A glycine at the end of a short helix, offering backbone where its neighbours offer side chains, was the most distinctive residue of this site. It belonged to the target, the bacterial thiosulfate sulfurtransferase GlpE, and the binder was a nanobody. Nothing here was made or assayed: all structures and binding effects were computed.

Target sequence: MAPKHGERFVELCDSVRGQIRECTVADVHAKLEQGQEILLFDVREDHEWEKGHIPQSQHLGKGIIERDIEEKVPDPEAEVYLYCGGGYRSALAAENLQKMGYRNVISMDGGFRGWKEAGYAVET

Starting nanobody: QVQLQESGGGLVQAGDSLRLSCAASGRISDNFTMGWFRQAPGKEREFVAGIRLASGRTHYADFVKGRFTISRDNVKNTVYLQMNSLKPEDTAVYYCAASSDNRAPAIEEYYDYWGQGTQVTVSS

This is the structural model for those sequences.
């Protein structure tokens, strides 16, 4: 089972999801399998990243991504994919990056849990 | 391209239920979102509900409050809006719409394809 989230957190995230772009884990996997270089950020905590993450992703935690994204992605038109454990934290991060002027931010619904459930490759 | 045709509108009493259908034809892919919008006399058109075709994830306007349910039939390329506990305030022309590129479901400006609308009238 996916972790149970508090009702207030779910309500916040659900309201945000109508206002952002989302994709599936299969969408990201297909891009990586086709050899596309994509900007893919894991917004989970350090310890989650260290236990395993998506190949070719970069770590940029939810708590710091707004502060640090401009250095890593100076072009606000760049296509940026975000993921977390299940697509909740990354939805909130996507909303904030959109408010900062990033026009092509996509949150991966299903997150790292969905990635693992699909049997896709993991990197440590 | 994509063509959309709504059906199922009509005159009902407050408290009744009604199911709207939207038949889609043309090239529809997994990166599409299907949505329902409504426009009451003298008011601006507003988002009601949306469904992302790839994930099946649904999104609802706040005023729905669990009274409406969006669903789909992939075999028939049909999207439904089940409307329960109807109120006179729900009286409007209801439009089916489609958006591509994994765009945000609640943002009307992202919808490229629109049906002609079906009238729903709820008498007190």
């Amino acid at each position: 089972m996916a972790p149970k989230h508090g009702e207030r957190f779910v309500e916040l995230c659900d309201s945000v999801r109508g206002q952002i772009r989302e994709c599936t884990v299969a969408d990201v996997h297909a891009k990586l399998e086709q050899g596309q270089e994509i900007l893919l950020f894991d917004v989970r905590e350090d310890h989650e990243w260290e236990k395993g993450h998506i190949p070719q992703s970069q770590h940029l935690g939810k708590g710091i991504i707004e502060r640090d994204i401009e250095e890593k992605v100076p072009d606000p038109e760049a296509e940026v994919y975000l993921y977390c454990g299940g697509g909740y934290r990354s939805a909130l991060a996507a909303e904030n990056l959109q408010k900062m002027g990033y026009r092509n931010v996509i949150s991966m619904d299903g997150g790292f849990r969905g990635w693992k459930e699909a049997g896709y490759a993991v990197e440590t | 391209q994509v063509q959309l045709q709504e059906s199922g509108g009509g005159l009902v009493q407050a408290g009744d239920s009604l199911r709207l259908s939207c038949a889609a034809s043309g090239r529809i892919s997994d990166n599409f979102t299907m949505g329902w919008f409504r426009q009451a006399p003298g008011k601006e058109r507003e988002f009601v509900a949306g469904i992302r075709l790839a994930s099946g994830r649904t999104h609802y306007a706040d005023f729905v409050k669990g009274r409406f349910t969006i669903s789909r039939d992939n075999v028939k390329n049909t999207v439904y809006l089940q409307m329960n506990s109807l109120k006179p305030e729900d009286t409007a022309v209801y439009y089916c719409a489609a958006s591509s590129d994994n765009r945000a479901p609640a943002i009307e400006e992202y919808y490229d394809y629109w049906g002609q609308g079906t009238q729903v009238t709820v008498s007190s």

Numbering ran sequentially along each chain, with no antibody scheme. The glycine was the target's Gly18, and the site continued into a loop from Ile20 to Thr24. The nanobody approached with CDR2, including Arg52, Arg57 and His59, and with CDR3, including Asp101 through Ala106. Each round changed nanobody residues in the incumbent, the best design so far, and was judged against it.

Round 1 made Arg52→Ser in CDR2, and predicted affinity decreased sharply. The arginine had lain against the target's Glu22, formed a salt bridge with it and hydrogen-bonded to the backbone of Ile20. The serine variant could not be placed reliably on the target, probably because a short, neutral side chain supplied neither the reach nor the charge. Arg52 stayed.

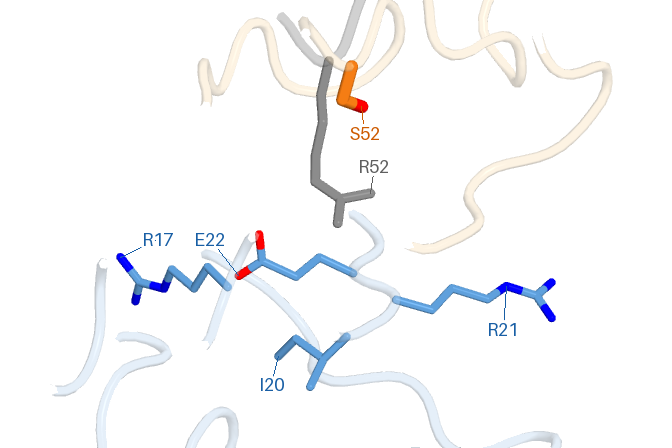
Arg52→Ser beside the target's Ile20 and Glu22, with the old side chain in gray, the new in orange and target residues in blue. The close-ups each come from a single predicted structure, whose polar contacts are dashed; the discussion ignores those that don't recur across predictions.

Round 2 tried Asn102→Pro in CDR3, which was computed to be highly unfavorable. Asparagine had rested against the target's Glu22, whereas the variant had no dependable binding geometry. Proline restricts the backbone and lacks an amide hydrogen, either of which may have unsettled a segment running alongside the target's loop. The change was dropped.

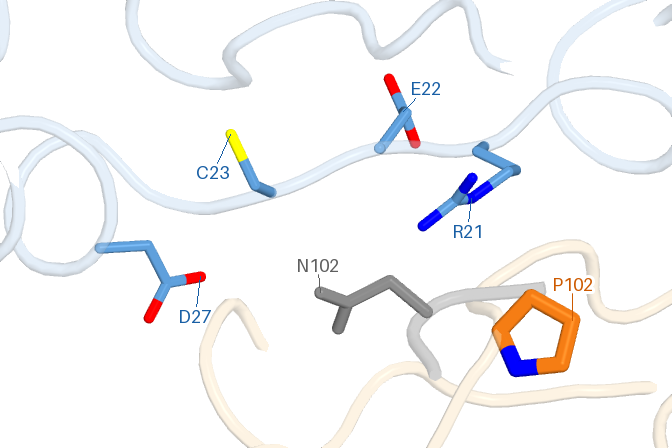
Asn102→Pro near the target's Arg21, Glu22 and Cys23.

In round 3, Pro105→Thr in CDR3 left predicted affinity about the same. Proline had packed against the target's Gly18. Threonine made a backbone-to-backbone hydrogen bond with it instead, and the nanobody's Ile107 settled against the target's Gln19. The exchange apparently came out even, and the incumbent kept its proline.

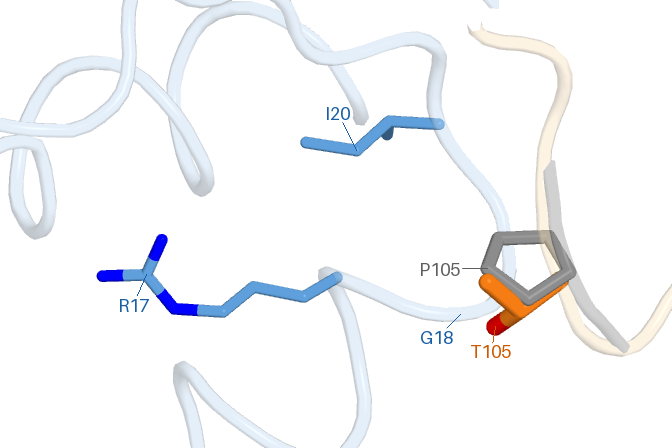
Pro105→Thr with the target's Arg17, Gly18 and Ile20.

Round 4 introduced Pro105→Arg and was predicted to weaken binding greatly. Proline's contact with the target's Gly18 gave way to an uncertain placement of the whole nanobody. Since threonine had been tolerated, losing the ring seemed a less likely cause than adding a long, positive side chain near the target's Arg17. Proline remained.

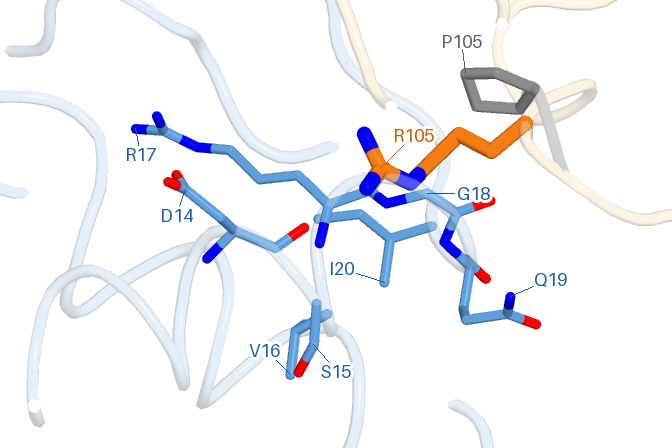
Pro105→Arg, overlaid on the earlier design's pose, near the target's Arg17, Gly18 and Gln19.

With Arg57→Glu in CDR2, the round 5 design was expected to be a much weaker binder. Arg57 had occupied a mixed environment, salt-bridged to the target's Asp109 but pressed against the like-charged Arg17. Glutamate might have paired with Arg17, yet no convincing complex emerged. Repulsion from the target's Asp109 and nearby Glu22 was a plausible reason, and the change was discarded.

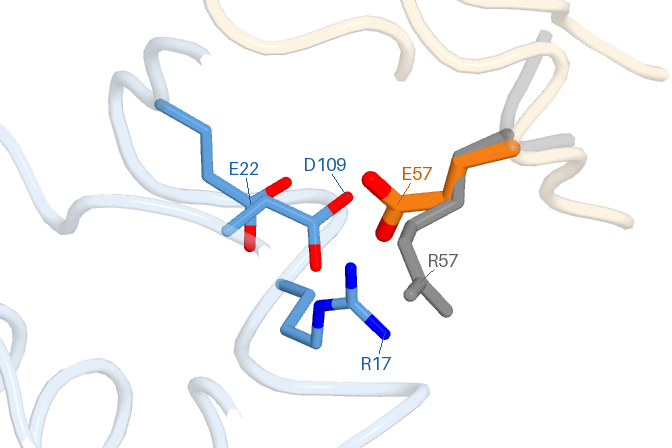
Arg57→Glu among the target's Arg17, Glu22 and Asp109.

Round 6 combined Asp101→Phe, Arg103→Tyr, Ala104→Gly and Ile107→Lys in CDR3, and predicted affinity fell steeply. Asp101 had hydrogen-bonded through its backbone to the target's Arg21, and Ala104 had nestled against Gln19 and Ile20. Arg103 and Ile107 had only grazed the target. With the variant's position unresolved, no single change could be blamed, and none was kept.

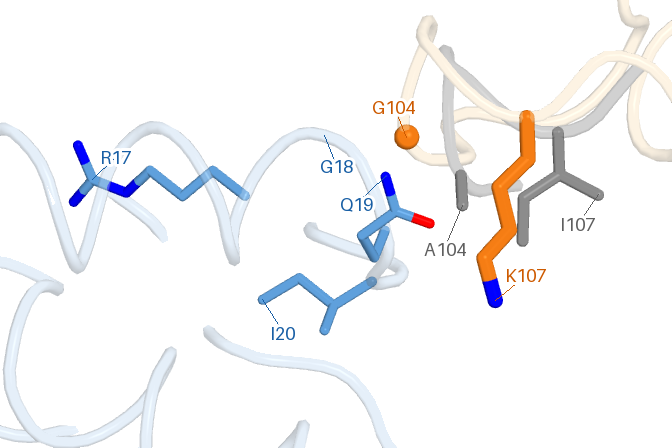
Ala104→Gly and Ile107→Lys along the target's Arg17 to Ile20.

Round 7 tested Arg57→Tyr, with essentially no effect on predicted binding. Tyrosine still packed against the target's Arg17, shedding both the like-charge encounter and the salt bridge to Asp109. The nanobody's His59 left Arg17, touched the target's Ser15 and hydrogen-bonded to the backbone of Asp14. Positive charge therefore seemed dispensable at position 57 when a large neutral side chain took over. The incumbent was unchanged.

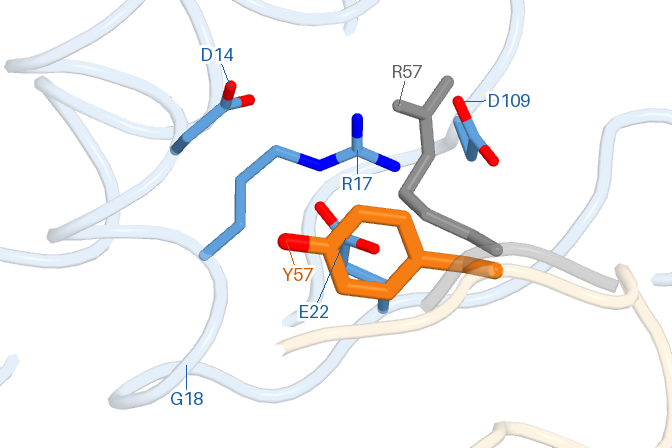
Arg57→Tyr with the target's Asp14, Arg17 and Asp109.

For round 8, Ala104→Val was computed to be strongly unfavorable. Alanine's methyl group had fitted against the target's Gln19 and Ile20, but the valine variant found no well-defined seat. That so modest an enlargement cost so much suggested there was little spare room. Alanine was retained.

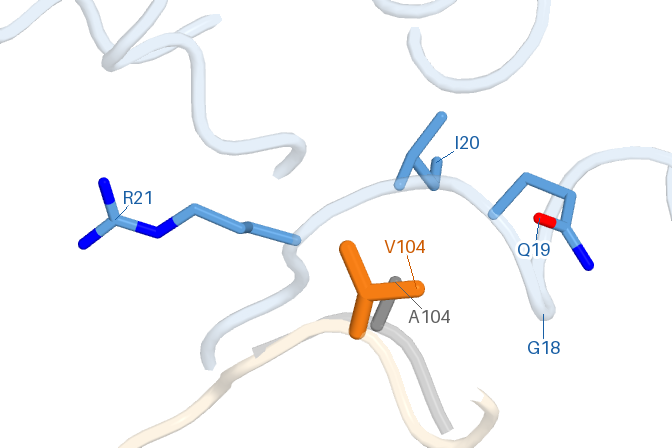
Ala104→Val beside the target's Gln19 and Ile20.

Round 9 brought together Arg52→Val, Ser55→Tyr, Pro105→Asp and Ala106→Leu, giving what was expected to be a far weaker binder. Ser55 had only brushed the target's Asp109, while Pro105 and Ala106 had both lain against Gly18. The new complex was too uncertain to interpret. Losing Arg52's salt bridge to the target's Glu22 could have been enough, judging by round 1, but the effects were inseparable. The set was rejected.

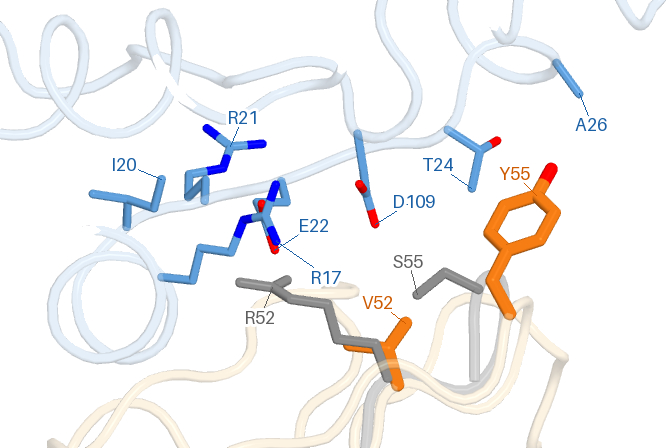
Arg52→Val and Ser55→Tyr, overlaid on the earlier design's pose, near the target's Ile20, Glu22 and Asp109.

Round 10 made Ala106→Gln in CDR3, and predicted affinity increased. Like alanine, glutamine packed against the target's Gly18 and shared a backbone hydrogen bond with it. It also hydrogen-bonded to the target's Gln19. A longer, neutral polar side chain seemed to gain a partner without disturbing the backbone pairing. This design became the incumbent.

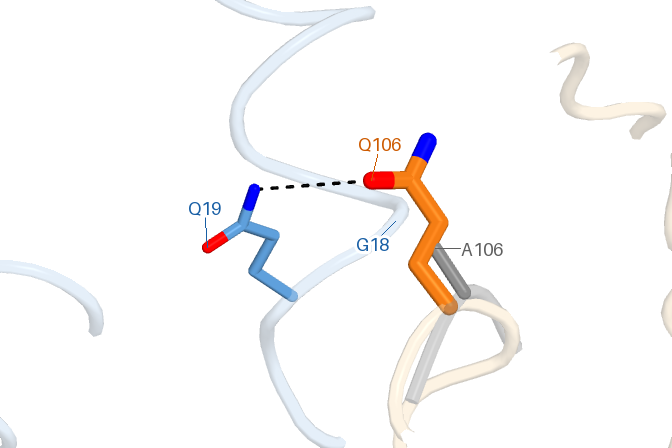
Ala106→Gln with the target's Gly18 and Gln19.

In round 11, Ala104→Met was predicted to weaken binding severely. Alanine's fit against the target's Gln19 and Ile20 was lost to an ill-defined complex. Flexible, unbranched methionine had now fared like valine, pointing to size more than branching as the difficulty. Ala104 stayed.

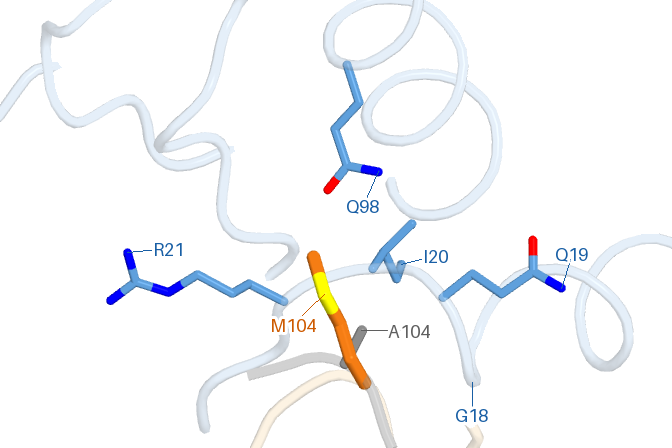
Ala104→Met near the target's Gln19, Ile20 and Arg21.

Round 12 applied Arg52→Ile, Arg57→Lys, Arg103→Gln and Gln106→Glu, a set computed to be very unfavorable. In this incumbent, Arg52 had bonded to the backbones of the target's Arg17 and Ile20 as well as pairing with Glu22. Isoleucine could do none of that. The other changes altered the partners of the target's Asp109 and Gln19 and the lightly engaged position 103. No trustworthy arrangement was obtained, so Arg52 was only a suspect, and nothing was carried forward.

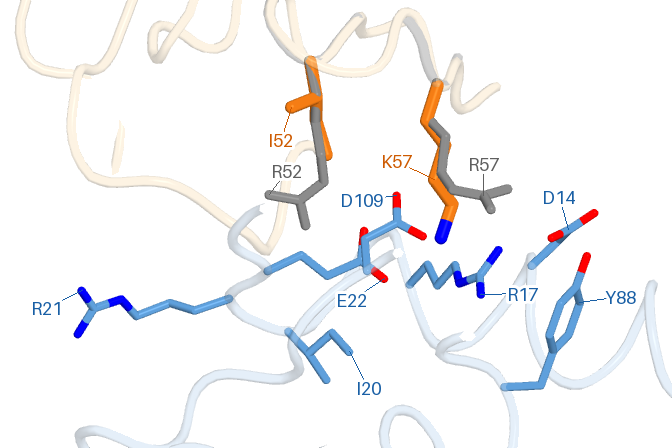
Arg57→Lys and Arg52→Ile, overlaid on the earlier design's pose, with the target's Arg17, Glu22 and Asp109.

Round 13 tried Arg103→Gly in CDR3, which was predicted to strengthen binding. Old and new residues alike merely skimmed the target's Ile20 and Arg21. The differences lay elsewhere: the nanobody's Asp101 gained a salt bridge to Arg21, and its Tyr110 packed against that same arginine. Removing a bulky positive neighbour may have let Arg21 engage, or glycine may have relaxed the loop. Gly103 joined Gln106 in the incumbent.

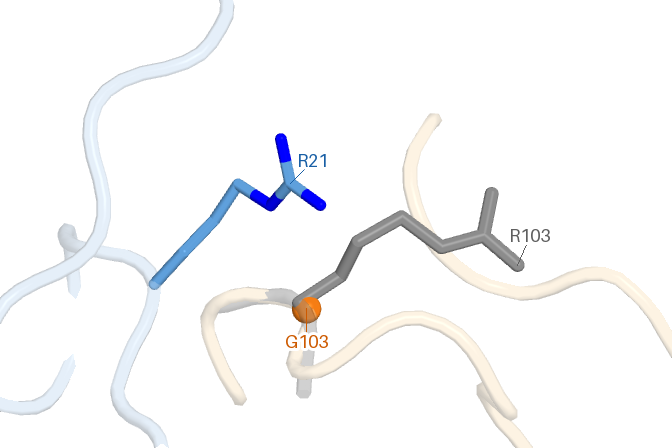
Arg103→Gly beside the target's Arg21.

Round 14 combined Phe32→Tyr, Thr33→Ile, Ala54→Ser and Tyr110→Asp, and the result was expected to be a stronger binder. The CDR1 positions, 32 and 33, had no persistent contact before or after, and position 54 stayed at the fringe of the target's Thr24. Asp110 touched the target's Arg21 more lightly than tyrosine had, though its charge was complementary. Within the nanobody, His59 gained a hydrogen bond to the target's Gly18 backbone, while Arg52 lost its bond to that of Arg17. These contacts did not clearly explain the gain, and all four changes entered the incumbent without individual credit.

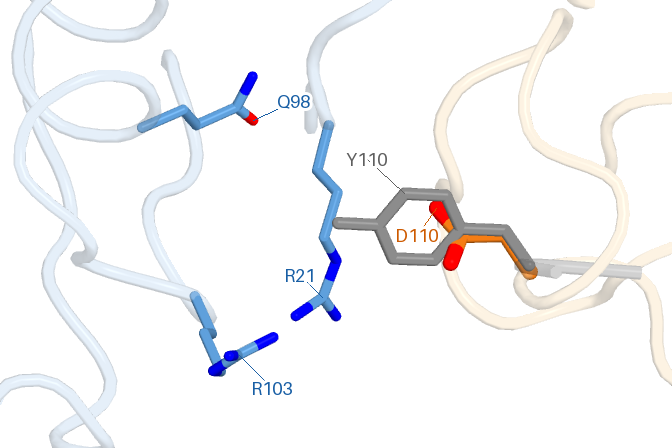
Tyr110→Asp near the target's Arg21, Gln98 and Arg103.

With Pro105→Trp in round 15, predicted affinity dropped heavily. Proline had still been resting on the target's Gly18, and the tryptophan variant could not be docked with any certainty. Alongside the threonine and arginine results, this suggested that the position preferred compact side chains. The incumbent stood.

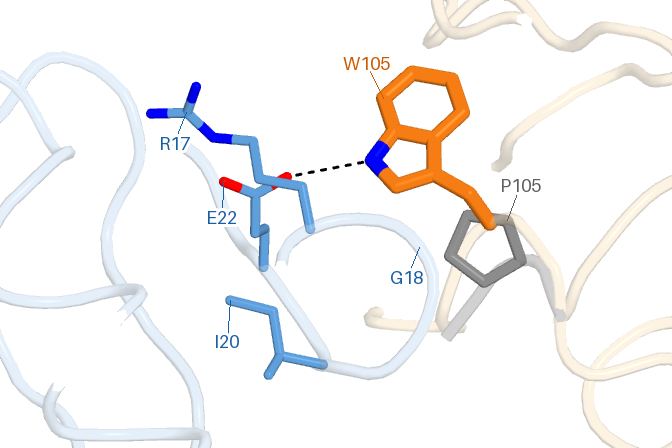
Pro105→Trp near the target's Arg17, Gly18 and Ile20.

Round 16 made Ser54→Ala, Asn102→Asp, Pro105→Arg and Asp110→His, together predicted to weaken binding substantially. Asn102 had by then shared a backbone hydrogen bond with the target's Glu22 and packed against Glu22 and Cys23. Aspartate traded these for a salt bridge to Arg21 and contact with the target's Ile106. Arg105 did find room here, bonding to the backbones of the target's Arg17 and Gly18 and pairing with Glu22. However, the nanobody's His59 lost its Arg17 packing and Gly18 hydrogen bond, while positions 54 and 110 remained peripheral. The new salt bridges apparently could not repay the disturbed fit, though no one change could be singled out. The set was dropped.

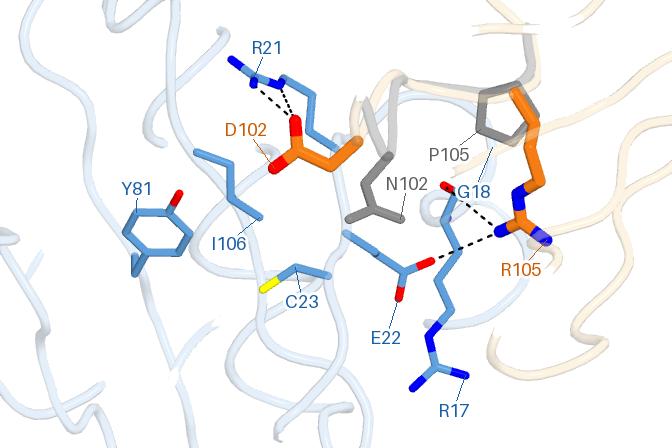
Asn102→Asp and Pro105→Arg with the target's Arg17, Gly18, Arg21, Glu22 and Cys23.

The best design overall was that of round 14, carrying Phe32→Tyr, Thr33→Ile, Ala54→Ser, Arg103→Gly, Ala106→Gln and Tyr110→Asp. It was expected to be a much stronger binder than the start, and its interface was modelled with confidence. That model no longer showed the Gln106 bond to the target's Gln19 or the Asp101 salt bridge to its Arg21, so those explanations remained tentative.

Final nanobody: QVQLQESGGGLVQAGDSLRLSCAASGRISDNYIMGWFRQAPGKEREFVAGIRLSSGRTHYADFVKGRFTISRDNVKNTVYLQMNSLKPEDTAVYYCAASSDNGAPQIEEDYDYWGQGTQVTVSS

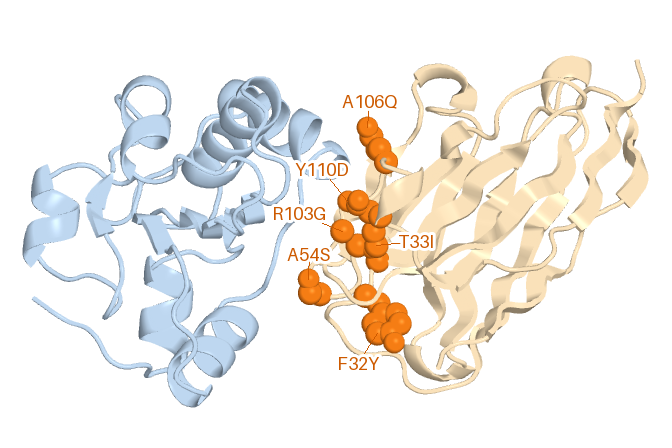
The whole final complex, with the target in pale blue, the nanobody in pale orange and side chains that differ from the start as orange spheres.

The predictions favored a binder that followed the target's backbone closely from Gly18 to Glu22. Nanobody position 52 called for arginine, reaching both Glu22 and the Ile20 backbone. His59 and the backbone of position 106 held Gly18, with glutamine preferred to alanine at 106, while Asp101 and Asn102 ran along Arg21 and Glu22. Compact residues suited the CDR3 stretch between them: glycine at 103, alanine at 104, and proline or threonine at 105. Position 57 accepted arginine or tyrosine against the target's Arg17. The predictions argued against giving up Arg52, placing glutamate at 57 or proline at 102, enlarging Ala104, and putting bulk at 105.